# Reading a minibinder's interface with photosystem II extrinsic protein V

The binder covers a mostly helical surface on photosystem II extrinsic protein V from Limnospira maxima. Small alanines sit among glutamine and asparagine side chains, with lysines and arginines around them.

Target sequence: LTEELRTFPINAQGDTAVLSLKEIKKGQQVFNAACAQCHALGVTRTNPDVNLSPEALALATPPRDNIAALVDYIKNPTTYDGFVEISELHPSLKSSDIFPKMRNISEDDLYNVAGYILLQPKVRGEQWG

Starting binder, 92 residues: MTLIEQLYAISDKIQDVEMALIKLNDDEPEPDETFDRLWDEFEKVFNKMVLAIAANPGDEAKLRGLLAKHRAILAESEAHLKKRRAEKAARQ

Here is the predicted structure of the unmutated complex.
């Protein structure tokens, strides 16, 4: 994994960050432990109309195609159009009573998972999403 | 329980062990190579399961083979978690 592949937008303003190989590995491990039941290979098993492809993330409201926006989504999940909070239906930090795996998710874990999600289309192409 | 239900149930248990090992290892300066290898294996086996179910949810021979692989991963992961907890307790 080159440094260029591990460089991601961190916000909507075009700023970027490079995630280390360790951060990517941690993101992979957290994704597999907390997200993969529904999101393995970038699909959404419970709602196939919306997935984790770059196109789907970019077209969300707000766009979710950067690290800060993905982190925010996991803290405050919403419908695709952004109008309705769905923490009772989607795992989040504030719904850890319903989704107990979320009790163990740190801020660093969210950052690393977001990087892992953004990496996957770069390495898997259309097999992701 | 169906085979598919058994596969998702056992993978959920593996994921619980994975989360426990992630948190146990957060404070460690050295990489946990056994954990890293086991979870690379889990990722591959779990993704194969997802694809196999999508292609043919009735392929019982393939799904039973994947269930056996998940059982082996769970057993090794639980043994490793137990060992790592004992090692940390002994250092304190």
């Amino acid at each position: 994994l080159t440094e260029e592949l591990r460089t991601f937008p961190i916000n909507a303003q075009g700023d970027t960050a490079v995630l280390s190989l360790k951060e990517i590995k941690k993101g992979q491990q957290v994704f597999n432990a907390a997200c993969a039941q529904c999101h393995a290979l970038g699909v959404t098993r419970t709602n196939p109309d919306v997935n984790l492809s770059p196109e789907a993330l970019a077209l969300a409201t707000p766009p979710r195609d950067n690290i800060a926006a993905l982190v925010d989504y996991i803290k405050n999940p919403t419908t695709y159009d952004g109008f309705v909070e769905i923490s009772e239906l989607h795992p989040s930090l504030k719904s850890s009573d319903i989704f107990p795996k979320m009790r163990n998710i740190s801020e660093d874990d969210l950052y690393n998972v977001a990087g892992y999600i953004l990496l996957q289309p770069k390495v898997r192409g259309e097999q992701w999403g | 329980m169906t085979l598919i239900e058994q596969l998702y149930a056992i993978s959920d248990k593996i994921q619980d062990v994975e989360m426990a090992l992630i948190k146990l290892n957060d404070d460690e300066p050295e990489p946990d190579e056994t954990f890293d290898r086991l979870w690379d294996e889990f990722e591959k086996v779990f993704n194969k399961m997802v694809l196999a179910i999508a292609a043919n949810p009735g392929d019982e021979a393939k799904l039973r083979g994947l269930l056996a692989k998940h059982r082996a991963i769970l057993a090794e992961s639980e043994a490793h978690l137990k060992k790592r907890r004992a090692e940390k307790a002994a250092r304190q």

Nothing here is measured in a lab: the structures are predictions, and each mutation's effect is judged by computation.

At the start, the binder's first helix places Q15, M19 and I22 along target Q29 to Q37, while its D12 and D16 pair with target K101. The second helix brings E43 to target Q28 and N32, and F46 to target A36, Q37 and A40. Each mutant is made from, and compared with, the best design so far, called the parent. All mutations are in the binder.

## A75E

Computed binding goes up with A75E. Position 75 lies in the binder's third helix, and neither alanine nor glutamate makes a lasting contact with the target, so the contacts do not explain the gain. This mutant becomes the parent.

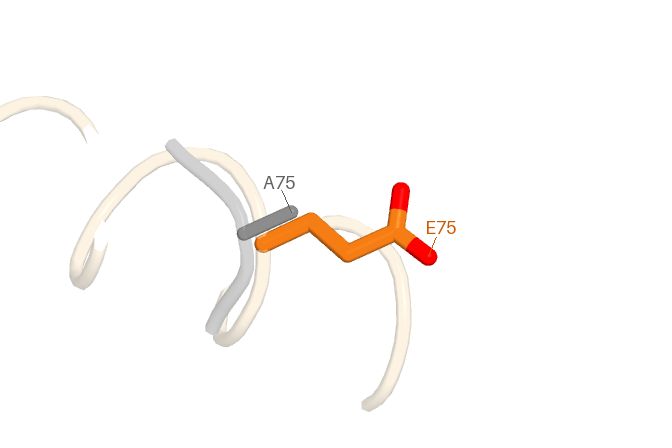
A75E has no target residue near enough to draw; close-ups show the old side chain in gray, the new one in orange and target residues in blue. Here and below, any dashes link polar atoms that lie close in one sampled model; the text counts only contacts that most of the models share.

## S11T and F46H

With S11T and F46H together, the modelled interface deteriorates. Threonine keeps serine's hydrogen bond to target Q37. Histidine, however, touches only target A36, where phenylalanine also covers Q37 and A40, and binder Q15 loses its hydrogen bond to target Q37. A smaller, polar ring may suit this alanine-rich patch poorly. Neither mutation is kept.

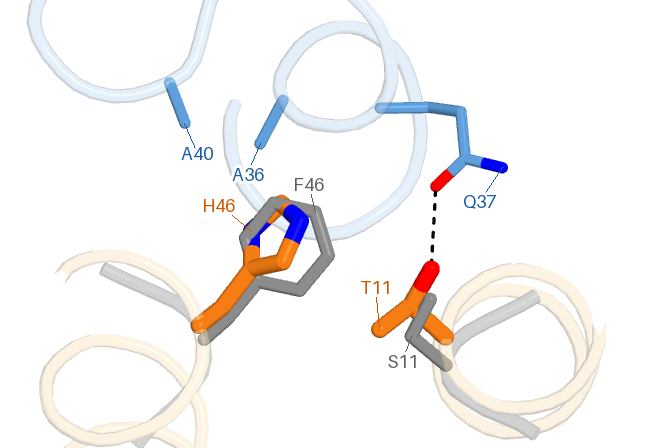
F46H and S11T with target A36, Q37 and A40.

## Y8D and D36N

Combining Y8D with D36N sends computed binding down. Binder Y8 rests against target R45 and makes a backbone hydrogen bond with Q37; aspartate trades these for a salt bridge to R45. Binder N36 preserves the hydrogen bond to target Q29. An exposed charge pair may be a poor substitute for tyrosine's broad surface, though either mutation could be responsible. The parent stays.

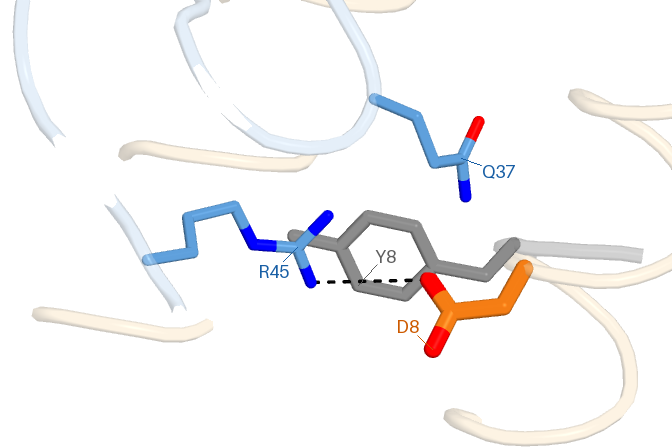
Y8D with target Q37 and R45.

## E18I

The modelled interface improves with E18I. The glutamate, in the first helix, lies against target N32 and A33, whereas isoleucine touches only A33. Binder D12 and Q15 gain contacts with target K101, and binder D36 switches from target Q29 to K25, replacing binder D40 as its partner. Removing a charge beside alanine's methyl group plausibly lowers the cost of shedding water. E18I is carried forward.

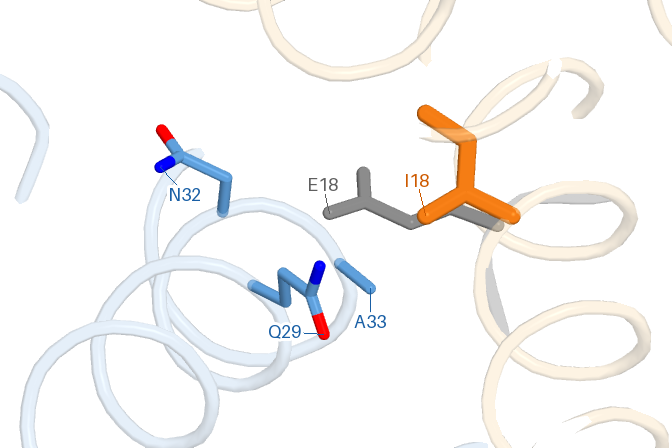
E18I with target Q29, N32 and A33.

## K23D and F46L

K23D with F46L drives computed binding sharply down. In the parent, binder K23 hydrogen bonds to the backbone of target N104 and pairs with D109, while binder F46 covers target A36 and A40. The mutant cannot be placed reliably, so its contacts are unknown. Repulsion from target D109 and reduced packing over the alanines are both possible causes. Both mutations are dropped.

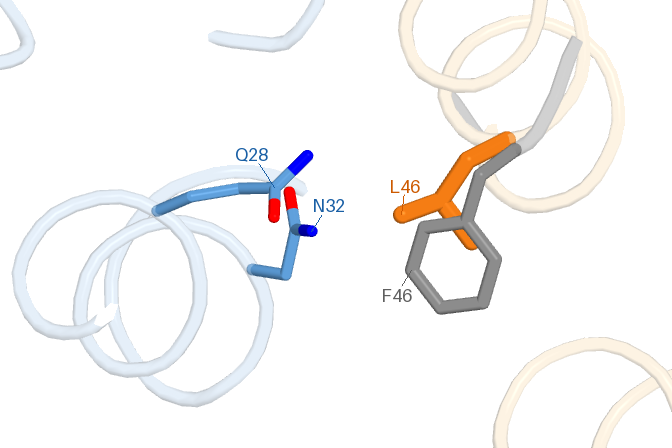
F46L with target Q28 and N32, the parent overlaid on the mutant's pose.

## Q15V and K23R

The modelled interface deteriorates severely under Q15V and K23R. Binder Q15 normally hydrogen bonds to target Q37 and the N32 backbone, also touching A33 and K101. Valine's side chain cannot make those bonds, whereas arginine retains the positive charge facing target D109. That makes Q15V the likelier cause, but the mutations are not separated and the new pose is uncertain. The parent is retained.

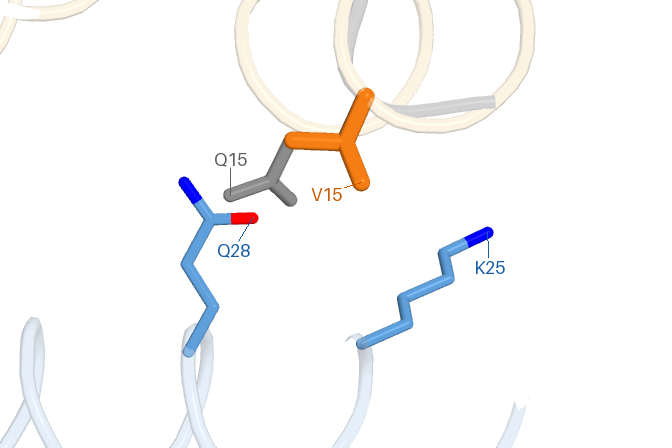
Q15V with target K25 and Q28, the parent overlaid on the mutant's pose.

## E43T and L51W

Computed binding falls steeply when E43T accompanies L51W. In the parent's second helix, E43 hydrogen bonds to target Q28, N32 and Y116, and binder L51 meets target L41. Threonine may be too short for that network, and tryptophan too bulky for the leucine's place. With no dependable pose for the mutant, both ideas remain conjecture, and neither mutation is kept.

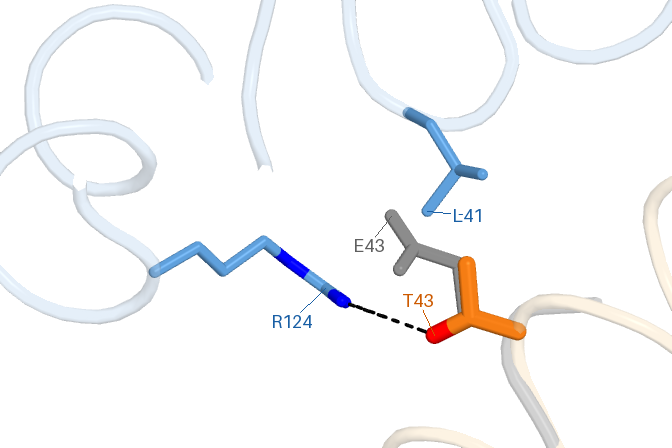
E43T with target L41 and R124, the parent overlaid on the mutant's pose.

## I18L

With I18L, computed binding goes far down. Leucine loses isoleucine's steady contact with target A33. Binder D12 also loses a backbone hydrogen bond with target K101, and binder K23 shifts its hydrogen bond from the backbone of target N104 to the side chain. The two isomers differ only in branching, so shape may be altering how the first helix sits. The parent keeps I18.

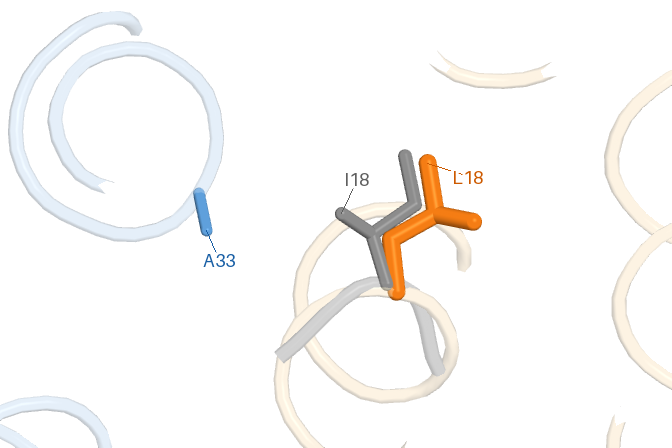
I18L with target A33.

## I18L and W39S

Pairing I18L with W39S makes the modelled interface improve. Binder W39, in the second helix, lies across target K25, Q28 and Q29; serine only grazes Q29, and binder L18 only brushes target A33. Binder F35 and D36 regain contact with target Q29, and binder D40 takes back the salt bridge to target K25.

Since I18L alone fares much worse on the same parent, W39S makes the difference when leucine is present. Removing the large ring may let the helices settle differently, although W39S alone is untested. Both mutations enter the parent.

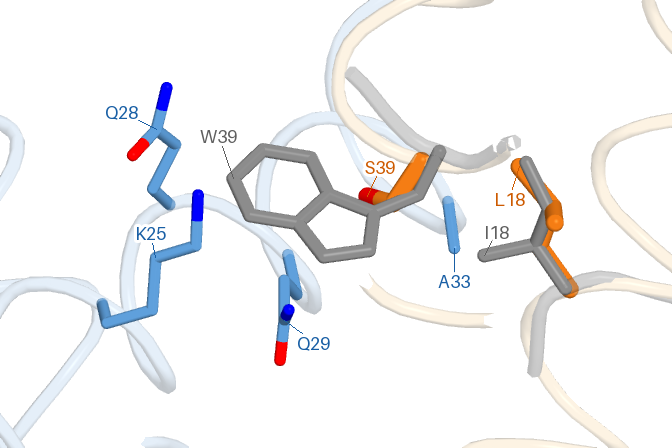
W39S and I18L with target K25, Q28, Q29 and A33.

## E43T and F46L

Computed binding goes down for E43T plus F46L. Threonine still hydrogen bonds to target Q28 and N32, but loses glutamate's bond to Y116 and salt bridge to R124. Leucine covers target A36 and A40 without reaching Q37, which also loses side-chain hydrogen bonds with binder S11 and Q15. Lost reach at either position could account for the decline. The pair is discarded.

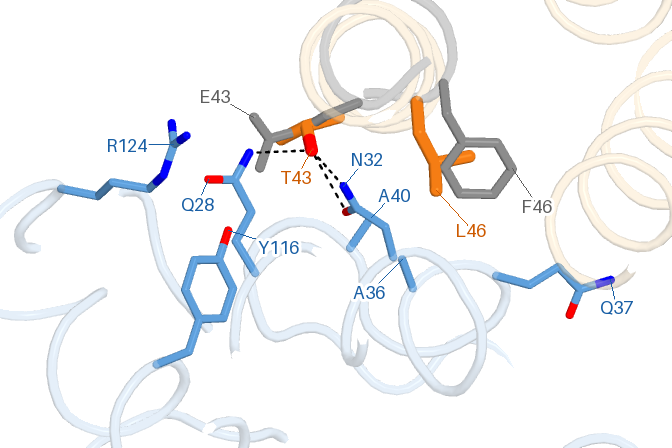
E43T and F46L with target Q28, N32, A36, Q37, A40, Y116 and R124.

## F42R

F42R makes the modelled interface deteriorate greatly. Phenylalanine, in the second helix, sits against target N32, and the arginine mutant has no trustworthy placement. The ring may support the binder's own helix packing as well as the interface, a role that a flexible, charged side chain would fill poorly. The parent keeps F42.

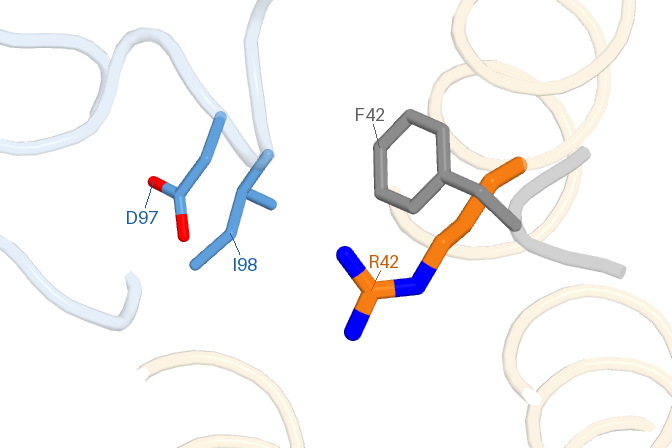
F42R with target D97 and I98, the parent overlaid on the mutant's pose.

## F35S

Computed binding holds about level with F35S. Serine gives up the ring's contact with target Q29. Further along the second helix, binder S39 and D40 gain hydrogen bonds to target N32 and Q28 respectively, while binder E43 loses its bond to target Y116. These changes may offset one another, or the ring may contribute little. The mutation is not adopted.

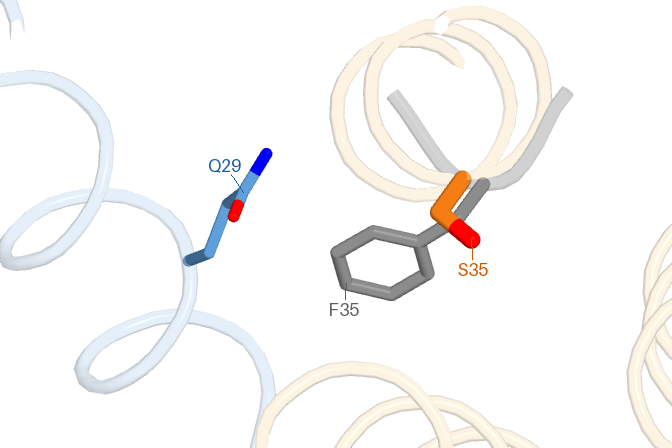
F35S with target Q29.

## S11T

S11T leaves the modelled interface essentially unchanged. Both side chains offer a hydroxyl, and the hydrogen bond to target Q37 persists. This points toward F46H as the cause of the earlier decline with S11T, although the parent has changed since then. Serine stays.

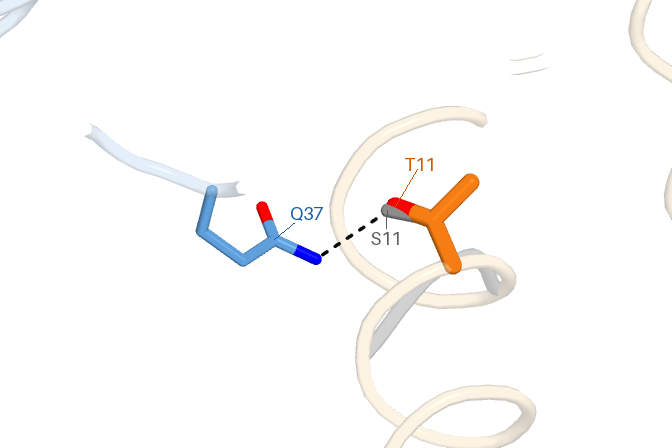
S11T with target Q37.

## D16E

With D16E, computed binding scarcely moves. Aspartate's salt bridge to target K101 becomes a simple packing contact for the longer glutamate, and some packing is lost elsewhere, including binder M19 against target N104. Binder D12 still pairs with target K101, which may cushion the change. The parent keeps D16.

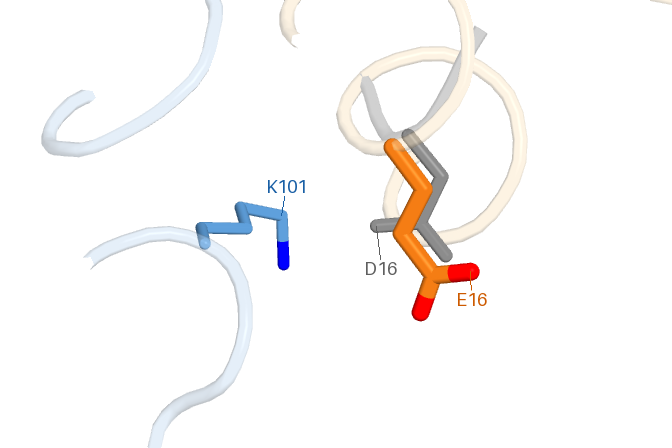
D16E with target K101.

## K23N and F35N

The modelled interface stays much the same with K23N and F35N. Binder N23 still touches target N104 but lacks lysine's hydrogen bond to that backbone and its salt bridge to D109. Binder N35 only skims target Q29. Neither original side chain appears essential in this setting, and neither mutation is carried forward.

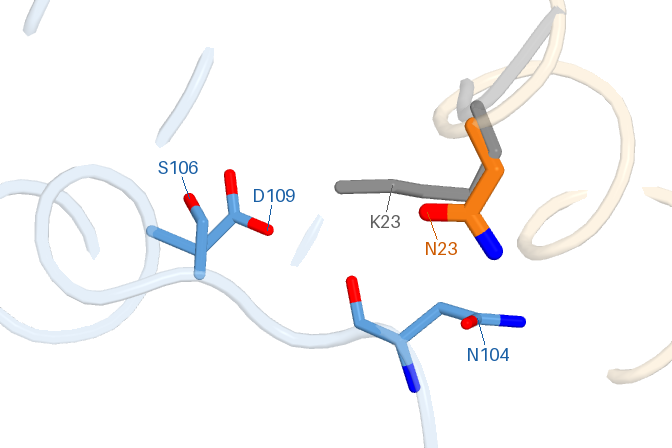
K23N with target N104, S106 and D109.

## The resulting design

The best design overall comes from the I18L and W39S mutant. Relative to the start it carries A75E, E18L and W39S. Its computed binding is far higher, and its interface is predicted with confidence.

Final sequence: MTLIEQLYAISDKIQDVLMALIKLNDDEPEPDETFDRLSDEFEKVFNKMVLAIAANPGDEAKLRGLLAKHRAILEESEAHLKKRRAEKAARQ

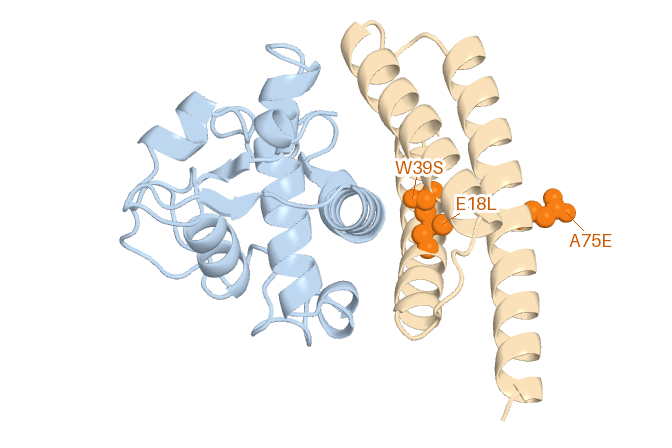
The final complex, with the target pale blue, the binder pale orange and side chains that differ from the start as orange spheres.

## What this target wants from a binder

The predictions favor nonpolar cover for the target's alanines, surrounded by polar side chains with enough reach. On the binder's first helix, that means Y8 against target R45, Q15 bonding to target N32 and Q37, M19 over target A33, and acids at 12 and 16 facing target K101. On the second, it means F42 against target N32, E43 reaching target Q28, Y116 and R124, and F46 spanning target A36 to A40. Support for binder Y8, Q15, E43 and F46 comes from paired mutations, and for D12 and M19 from contacts alone.

Binder position 18 favors a hydrophobic residue matched to position 39: isoleucine works with tryptophan, and leucine with serine does better still. Positions 11, 16 and 35 tolerate some change, as does 23 when it becomes asparagine alongside N35. The predictions argue against arginine at 42 and leucine at 18 with W39 retained, and, less directly, against an acid at 23 or smaller side chains at 8, 15, 43 and 46.